Nanobody substitutions against archaeal ribosomal protein uS8

The target was uS8, a protein of the small ribosomal subunit, here from Archaea.

Target sequence: MQFDPLSDAFVRIFNAEQAGHYEVTVSPASKLLGNMLSIMQVSGYVGEYQQVEDGRGGSFRVELIGAINRCGVIKPRHSVRRTDFDKWESRYLPAQDFGLLILTTNQGIMNHHDAKKERVGGRLLAYIF

Starting nanobody: QVQLQESGGGLVQPGGSLRLSCAASGRISSTDVMSWFRQAPGKEREFVAVAGRRGGISFYADSVQGRFTVSRDDAKNTVYLQMNSLKPEDTAVYYCAISVPDDDNELKKYWGQGTQVTVSS

Computed backbone of the complex, before any changes:
């Protein structure tokens, strides 16, 4: 059995949104997960989120606003060239300009729109739409 | 297989309104994404709107924002597009689509046959 905290967090977010819950708690409160939640919040997919103490590595409590149709991690973390985003958008997102690919780059974690602007590639982490 | 049938198209004057419907049948999950596209003569098919799940936030192309409203009735597997303040530029065949993830979460899109909307004096 593989343990993948990021995958577990995205599954919990998706399941809670699908069930109509107004919030979800995901753990552990890693820096990677926090950066991804920030991107999702700025893009309007989740509401406020806050780190809470849970007696271990901390957790994020995330407000759900019904904006997520689907989300998940991308496995494997495909390499994406700075000129290849259209291919990957069409593979995981239902329409051009709808939804986000989130990737890690040598300039940090960002969505694919920002990666296009910065002219950087990277490795895909997740999709959300 | 998923089958989609659009209806409600027609001829309308500028400034008028139309309401399109798209009924979906077949193997459909409430988590499948239902959306509207359109294709004007001589142009590529373009995105119009996606209906948010269960009271959630819908998303619109910039060209229709504020004029079109999308909604869905999950009990009927039907998505609607209310088109207000119609302009001649909105003339197109309007297509309903449903996006269904495969085992690798890659999306397969199913299309209806389209309904014509014509906005002309």
């Amino acid at each position: 059995m593989q343990f993948d905290p990021l995958s577990d967090a995205f599954v919990r977010i998706f399941n809670a949104e699908q069930a109509g819950h107004y919030e979800v708690t995901v753990s552990p409160a890693s820096k990677l997960l926090g950066n991804m939640l920030s991107i999702m919040q700025v893009s309007g997919y989740v509401g406020e989120y806050q780190q809470v103490e849970d007696g271990r590595g901390g957790s994020f409590r995330v407000e759900l606003i019904g904006a997520i149709n689907r989300c998940g991690v991308i496995k494997p973390r495909h390499s994406v060239r700075r000129t290849d985003f259209d291919k990957w958008e069409s593979r995981y997102l239902p329409a051009q300009d709808f939804g986000l690919l989130i990737l890690t780059t040598n300039q940090g974690i960002m969505n694919h729109h920002d990666a296009k602007k910065e002219r950087v590639g990277g490795r895909l982490l997740a999709y959300i739409f | 297989q998923v089958q989609l049938q659009e209806s409600g198209g027609g001829l309308v004057q500028p400034g008028g309104s139309l309401r399109l419907s798209c009924a979906a049948s077949g193997r459909i999950s409430s988590t499948d994404v239902m959306s509207w596209f359109r294709q004007a003569p001589g142009k590529e098919r373009e995105f119009v709107a996606v209906a948010g799940r269960r009271g959630g936030i819908s998303f619109y192309a910039d060209s229709v924002q504020g004029r079109f409203t999308v909604s869905r009735d999950d009990a009927k597997n039907t998505v609607y597009l209310q088109m207000n303040s119609l302009k001649p530029e909105d003339t197109a065949v309007y297509y309903c689509a449903i996006s269904v993830p495969d085992d690798d979460n890659e999306l397969k899109k199913y299309w209806g046959q389209g309904t014509q909307v014509t906005v002309s004096s």

The site on the target took in helix residues E17, Q18, R91 and Y92, strand residues N69, R70, Y127 and F129, and loop residues G66 to I68, L93 to A95, D97 and F98. All structures and outcomes here were computed, and none was measured experimentally. Numbering runs sequentially along each chain and follows no antibody scheme. Each variant was made from the running best, initially the starting nanobody.

The first variant combined D32→P in CDR1 with G52→K in CDR2. D32 had grazed target R70, and G52 target N69. Predicted affinity decreased. K52 still only grazed N69, P32 made no steady contact, and the neighbouring binder residue T31 lost its packing on target F14 and Q18 and its hydrogen bond to R70. Proline may have distorted CDR1, though the two effects were not separated.

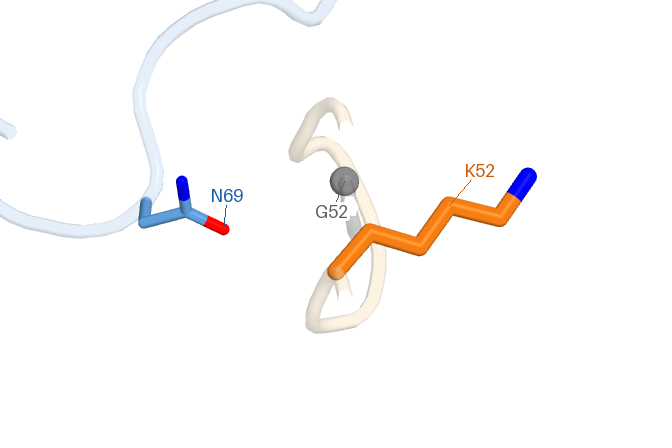
G52→K beside target N69, with the old side chain gray, the new one orange and target residues blue. Here and below, any dashes link polar atoms that lie close in one sampled model; only those that persist from model to model count as bonds in the text.

Next came N105→L and L107→I in CDR3. N105 had rested on target Y127, while L107 had nestled against target Y92, L93, P94 and F129 and made a backbone hydrogen bond with target R91. The variant scored far below the running best. It could not be placed reliably on the target, so no contacts were available to explain the drop.

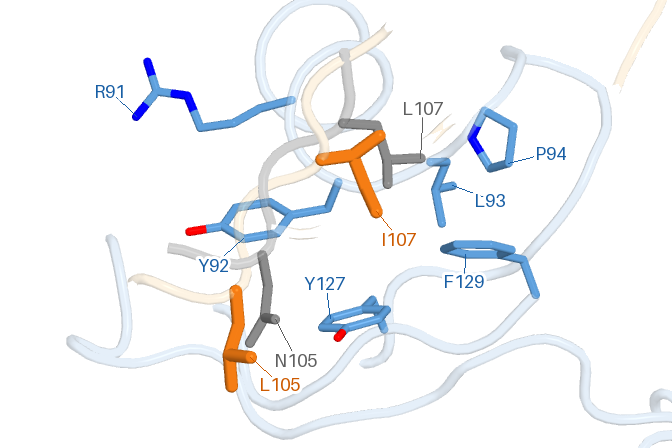
N105→L and L107→I with target R91, Y92, L93, P94, Y127 and F129.

L107→F put an aromatic ring at the same leucine position, alongside R54→G at a CDR2 residue with no steady contact. Predicted binding was greatly reduced, and no dependable pose emerged. The ring may have been too bulky, or glycine may have loosened CDR2.

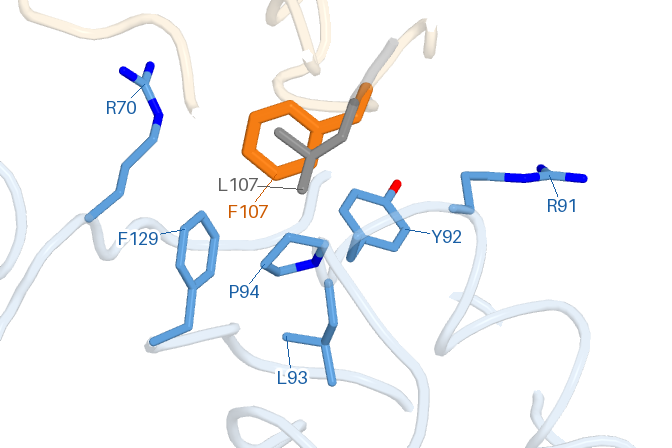
L107→F among target R70, R91, Y92, L93, P94 and F129.

L107→I was then paired with D32→E, which lengthened the acid lying near target R70. Predicted affinity fell. I107 kept the backbone bond and touched target R91, Y92 and F129, but lost L93 and P94, and E32 made no steady contact. Binder T31 and R53 also lost contacts, although R54 reached target Q18. Isoleucine branches closer to the backbone than leucine and probably fitted this hydrophobic patch less well.

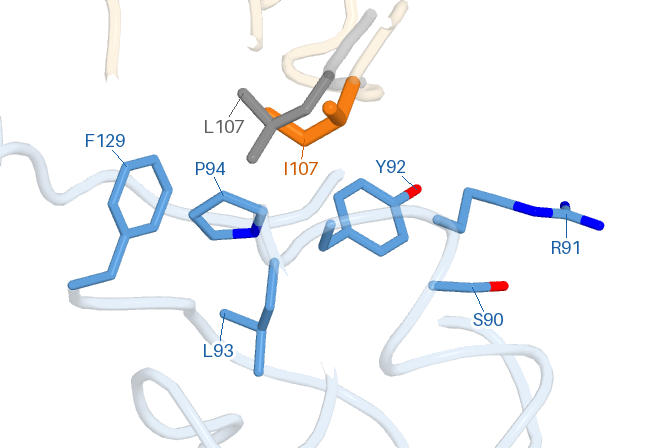
L107→I with target S90 to P94 and F129.

Another variant shortened that leucine with L107→V and replaced the non-contacting arginine with R54→L. It scored below the running best. V107 retained the backbone bond but packed only against target Y92, L54 stayed unengaged, and binder R53 lost its bond to the backbone of target I68. Valine seemed too short to span the patch.

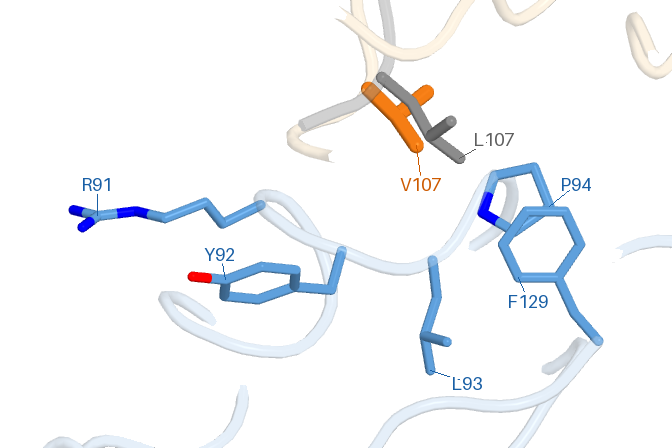
L107→V with target R91 to P94 and F129.

In CDR2, V50→W enlarged a residue that had leaned on target F98, and R54→Y changed the free arginine. Predicted affinity decreased sharply. No trustworthy pose was found; crowding by tryptophan near F98 was a plausible but unconfirmed cause.

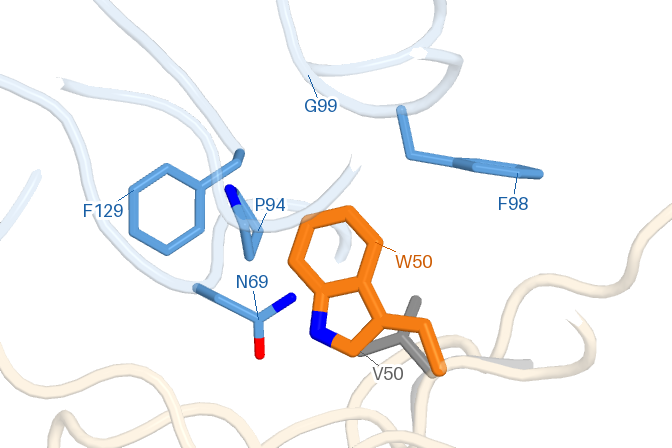
V50→W near target N69, P94, F98, G99 and F129.

R53→S in CDR2 came with P101→W in CDR3. R53 had packed against target Q18 and N69 and hydrogen-bonded to I68 and N69, while P101 had lain against target R70. Predicted binding was reduced. S53 merely brushed the target. W101 reached target R70, P94, Y127 and F129 and bonded to the Y92 backbone, but binder L107 lost its packing on Y92, L93 and F129. Tryptophan may have competed with the leucine for one surface, so that its new contacts came at a cost.

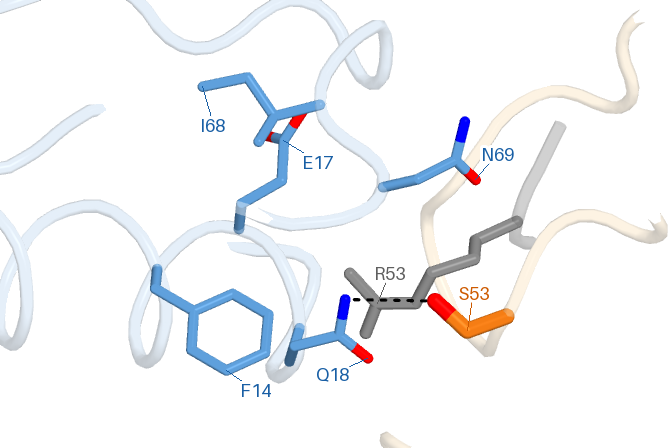
R53→S with target F14, E17, Q18, I68 and N69.

T31→I altered a CDR1 residue that had touched target F14 and Q18 and hydrogen-bonded to R70. Its partner, I57→S, altered a CDR2 residue that had touched target A67 and shared a backbone bond with target G66. Predicted binding was essentially unchanged, and neither substitution was kept. I31 preserved the packing without the hydrogen bond, and S57 made only glancing contacts. Either the lost interactions mattered little or the two effects offset each other.

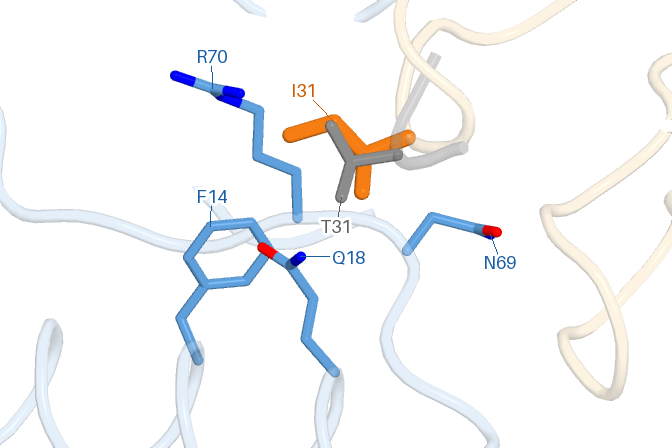
T31→I beside target F14, Q18, N69 and R70.

R54→N and N105→V changed the free arginine and the asparagine on target Y127. This variant scored about level with the running best and was set aside. N54 remained unengaged, while V105 touched both target Y92 and Y127. Extra hydrophobic contact there appeared to offer little.

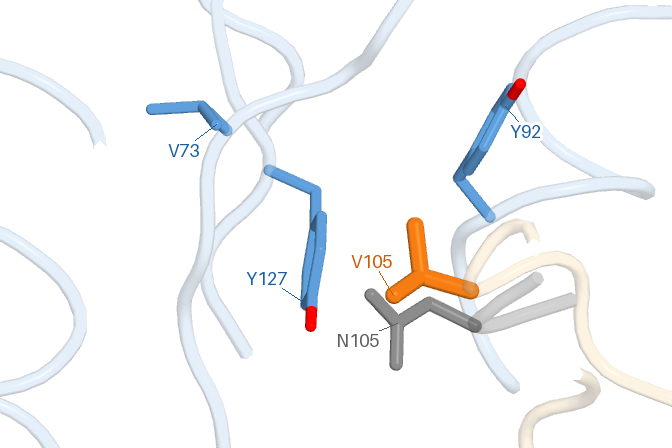
N105→V with target V73, Y92 and Y127.

The next pair was S58→T in CDR2 and S99→D in CDR3. S58 had made no steady contact, and S99 had just grazed target P94. Predicted affinity increased, and the variant became the running best. D99 now packed against P94, while T58 stayed off the target. That closer fit may have helped, but aspartate is no obvious partner for proline, and either substitution could have acted through loop shape.

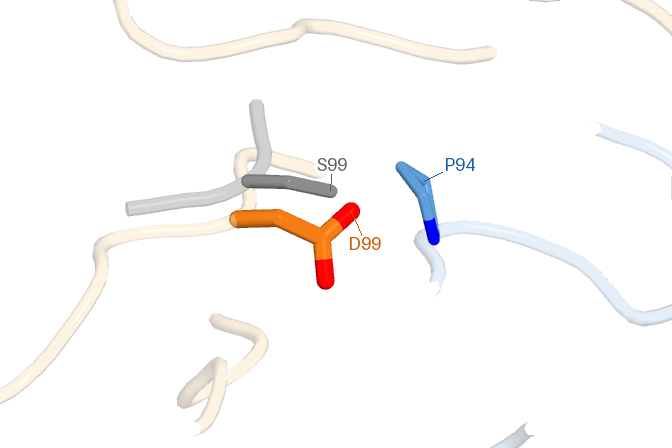
S99→D beside target P94.

On this background, G52→L was combined with I57→S. G52 had skimmed target N69, and in the new running best I57 had packed against target Y45, A67 and F98, with its backbone bonded to N69. The variant scored below the running best. L52 settled against N69 and F98 and binder R54 engaged target Q18, but S57 lost steady contact and binder R53 lost its bonds to target E17 and N69. Since I57→S had been tolerated in an earlier pair, and both variants with a side chain at 52 fared worse, bulk there may have displaced CDR2.

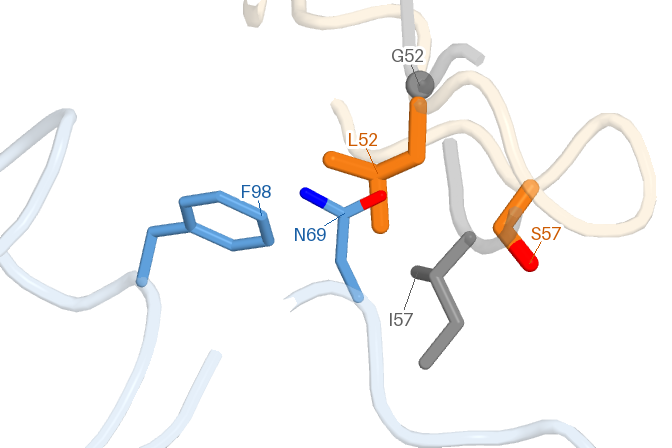
G52→L and I57→S with target N69 and F98, the old binder overlaid on the new pose.

I57→R placed a charge at that same isoleucine position, while K109→D reversed the charge of a CDR3 lysine that had bonded to the backbone of target P94. Predicted binding was reduced. R57 kept the packing and hydrogen-bonded to target S43 and Y45, though no longer to N69, and D109 had no steady contact. Aspartate cannot donate a hydrogen bond to a backbone carbonyl as lysine can, which may explain part of the loss.

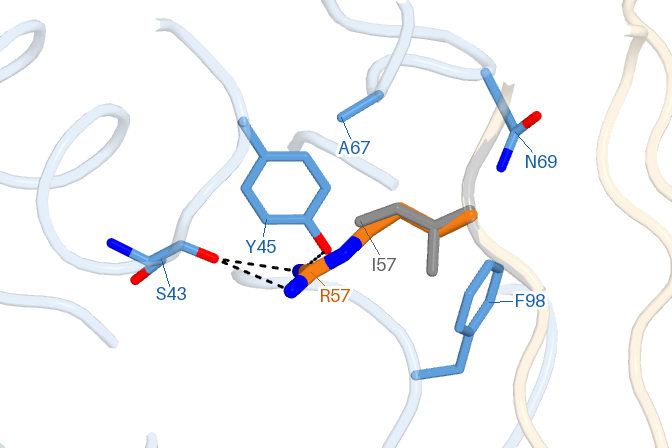
I57→R among target S43, Y45, A67, N69 and F98.

R53→Q and I57→M followed. R53 had packed on target E17 and bonded to the backbones of E17 and I68, and I57 had lain against target Y45, A67 and F98. Predicted affinity held about steady, so the running best stayed. Q53 kept only its backbone bond to target N69, whereas M57 preserved the isoleucine's contacts and added a backbone bond with A67. A gain at 57 may have balanced a loss at 53.

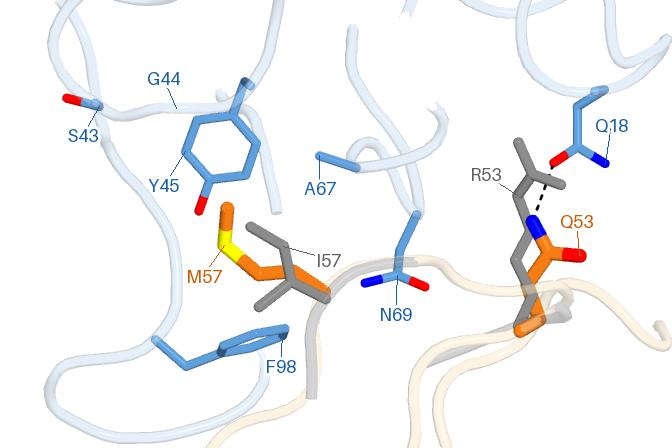
R53→Q and I57→M with target residues including Q18, Y45, A67, N69 and F98.

In CDR3, E106→G removed a side chain that had rested on target Y92, and K109→R replaced the lysine bonded to target P94. Predicted affinity decreased. R109 kept that bond, and binder D104 gained a salt bridge with target R91, but G106 scarcely touched R91 or Y92. Lost packing or added flexibility at 106 was the likelier cause.

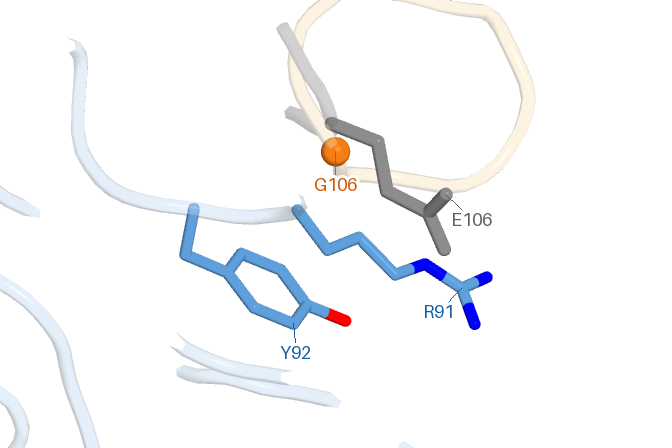
E106→G beside target R91 and Y92.

G56→A in CDR2 was paired with N105→G in CDR3. G56 had shared a backbone hydrogen bond with target G66, and N105 had sat on target Y127. Predicted binding improved, and both substitutions were carried forward. A56 made no steady contact and G105 only light ones, while binder E106 gained packing on target R91. Glycine may have let CDR3 settle more comfortably, but the contacts alone did not explain the gain.

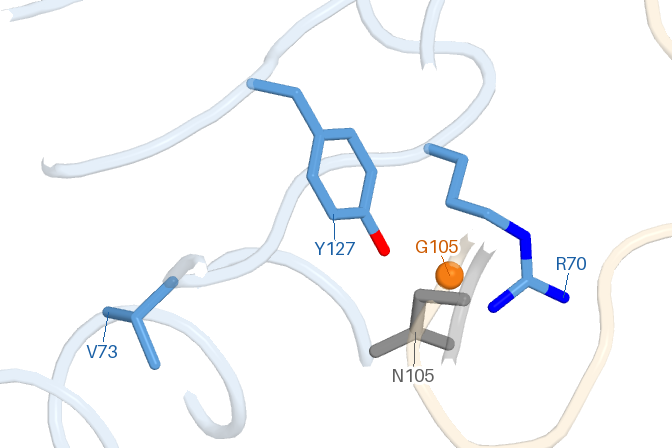
N105→G with target R70, V73 and Y127.

That variant was the best overall, carrying G56→A, S58→T, S99→D and N105→G. It scored far above the starting nanobody, and its interface was predicted with moderate confidence.

Final nanobody: QVQLQESGGGLVQPGGSLRLSCAASGRISSTDVMSWFRQAPGKEREFVAVAGRRGAITFYADSVQGRFTVSRDDAKNTVYLQMNSLKPEDTAVYYCAIDVPDDDGELKKYWGQGTQVTVSS

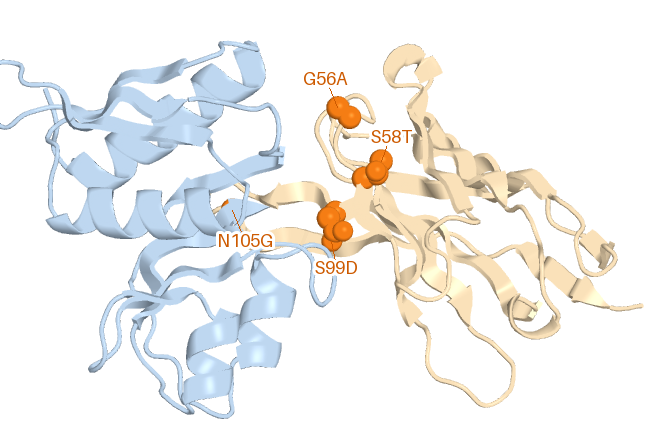
The whole final complex, with the target pale blue, the binder pale orange and side chains that differ from the start as orange spheres.

Against this target, the predictions favored leucine at binder position 107, spanning target Y92, L93, P94 and F129 with its backbone bonded to R91. Around it they favored binder E106 against target R91 and Y92, and a hydrogen-bond donor such as K109 for the target P94 backbone. Hydrophobic binder residues covered the rest: V33 on target F129, F47 on A95, V50 and F59 on F98, and isoleucine or perhaps methionine at 57 on A67. Binder R53 bonded to the polar edge at target E17, Q18, I68 and N69, although glutamine was tolerated alongside M57.

The predicted gains came from modest paired changes in the binder, T58 with D99 and A56 with G105. The predictions disfavored variants with β-branched or aromatic residues at 107, bulk at 50, 52 or 101, proline at 32, glycine at 106 or an acid at 109, though each was seen only together with a second substitution.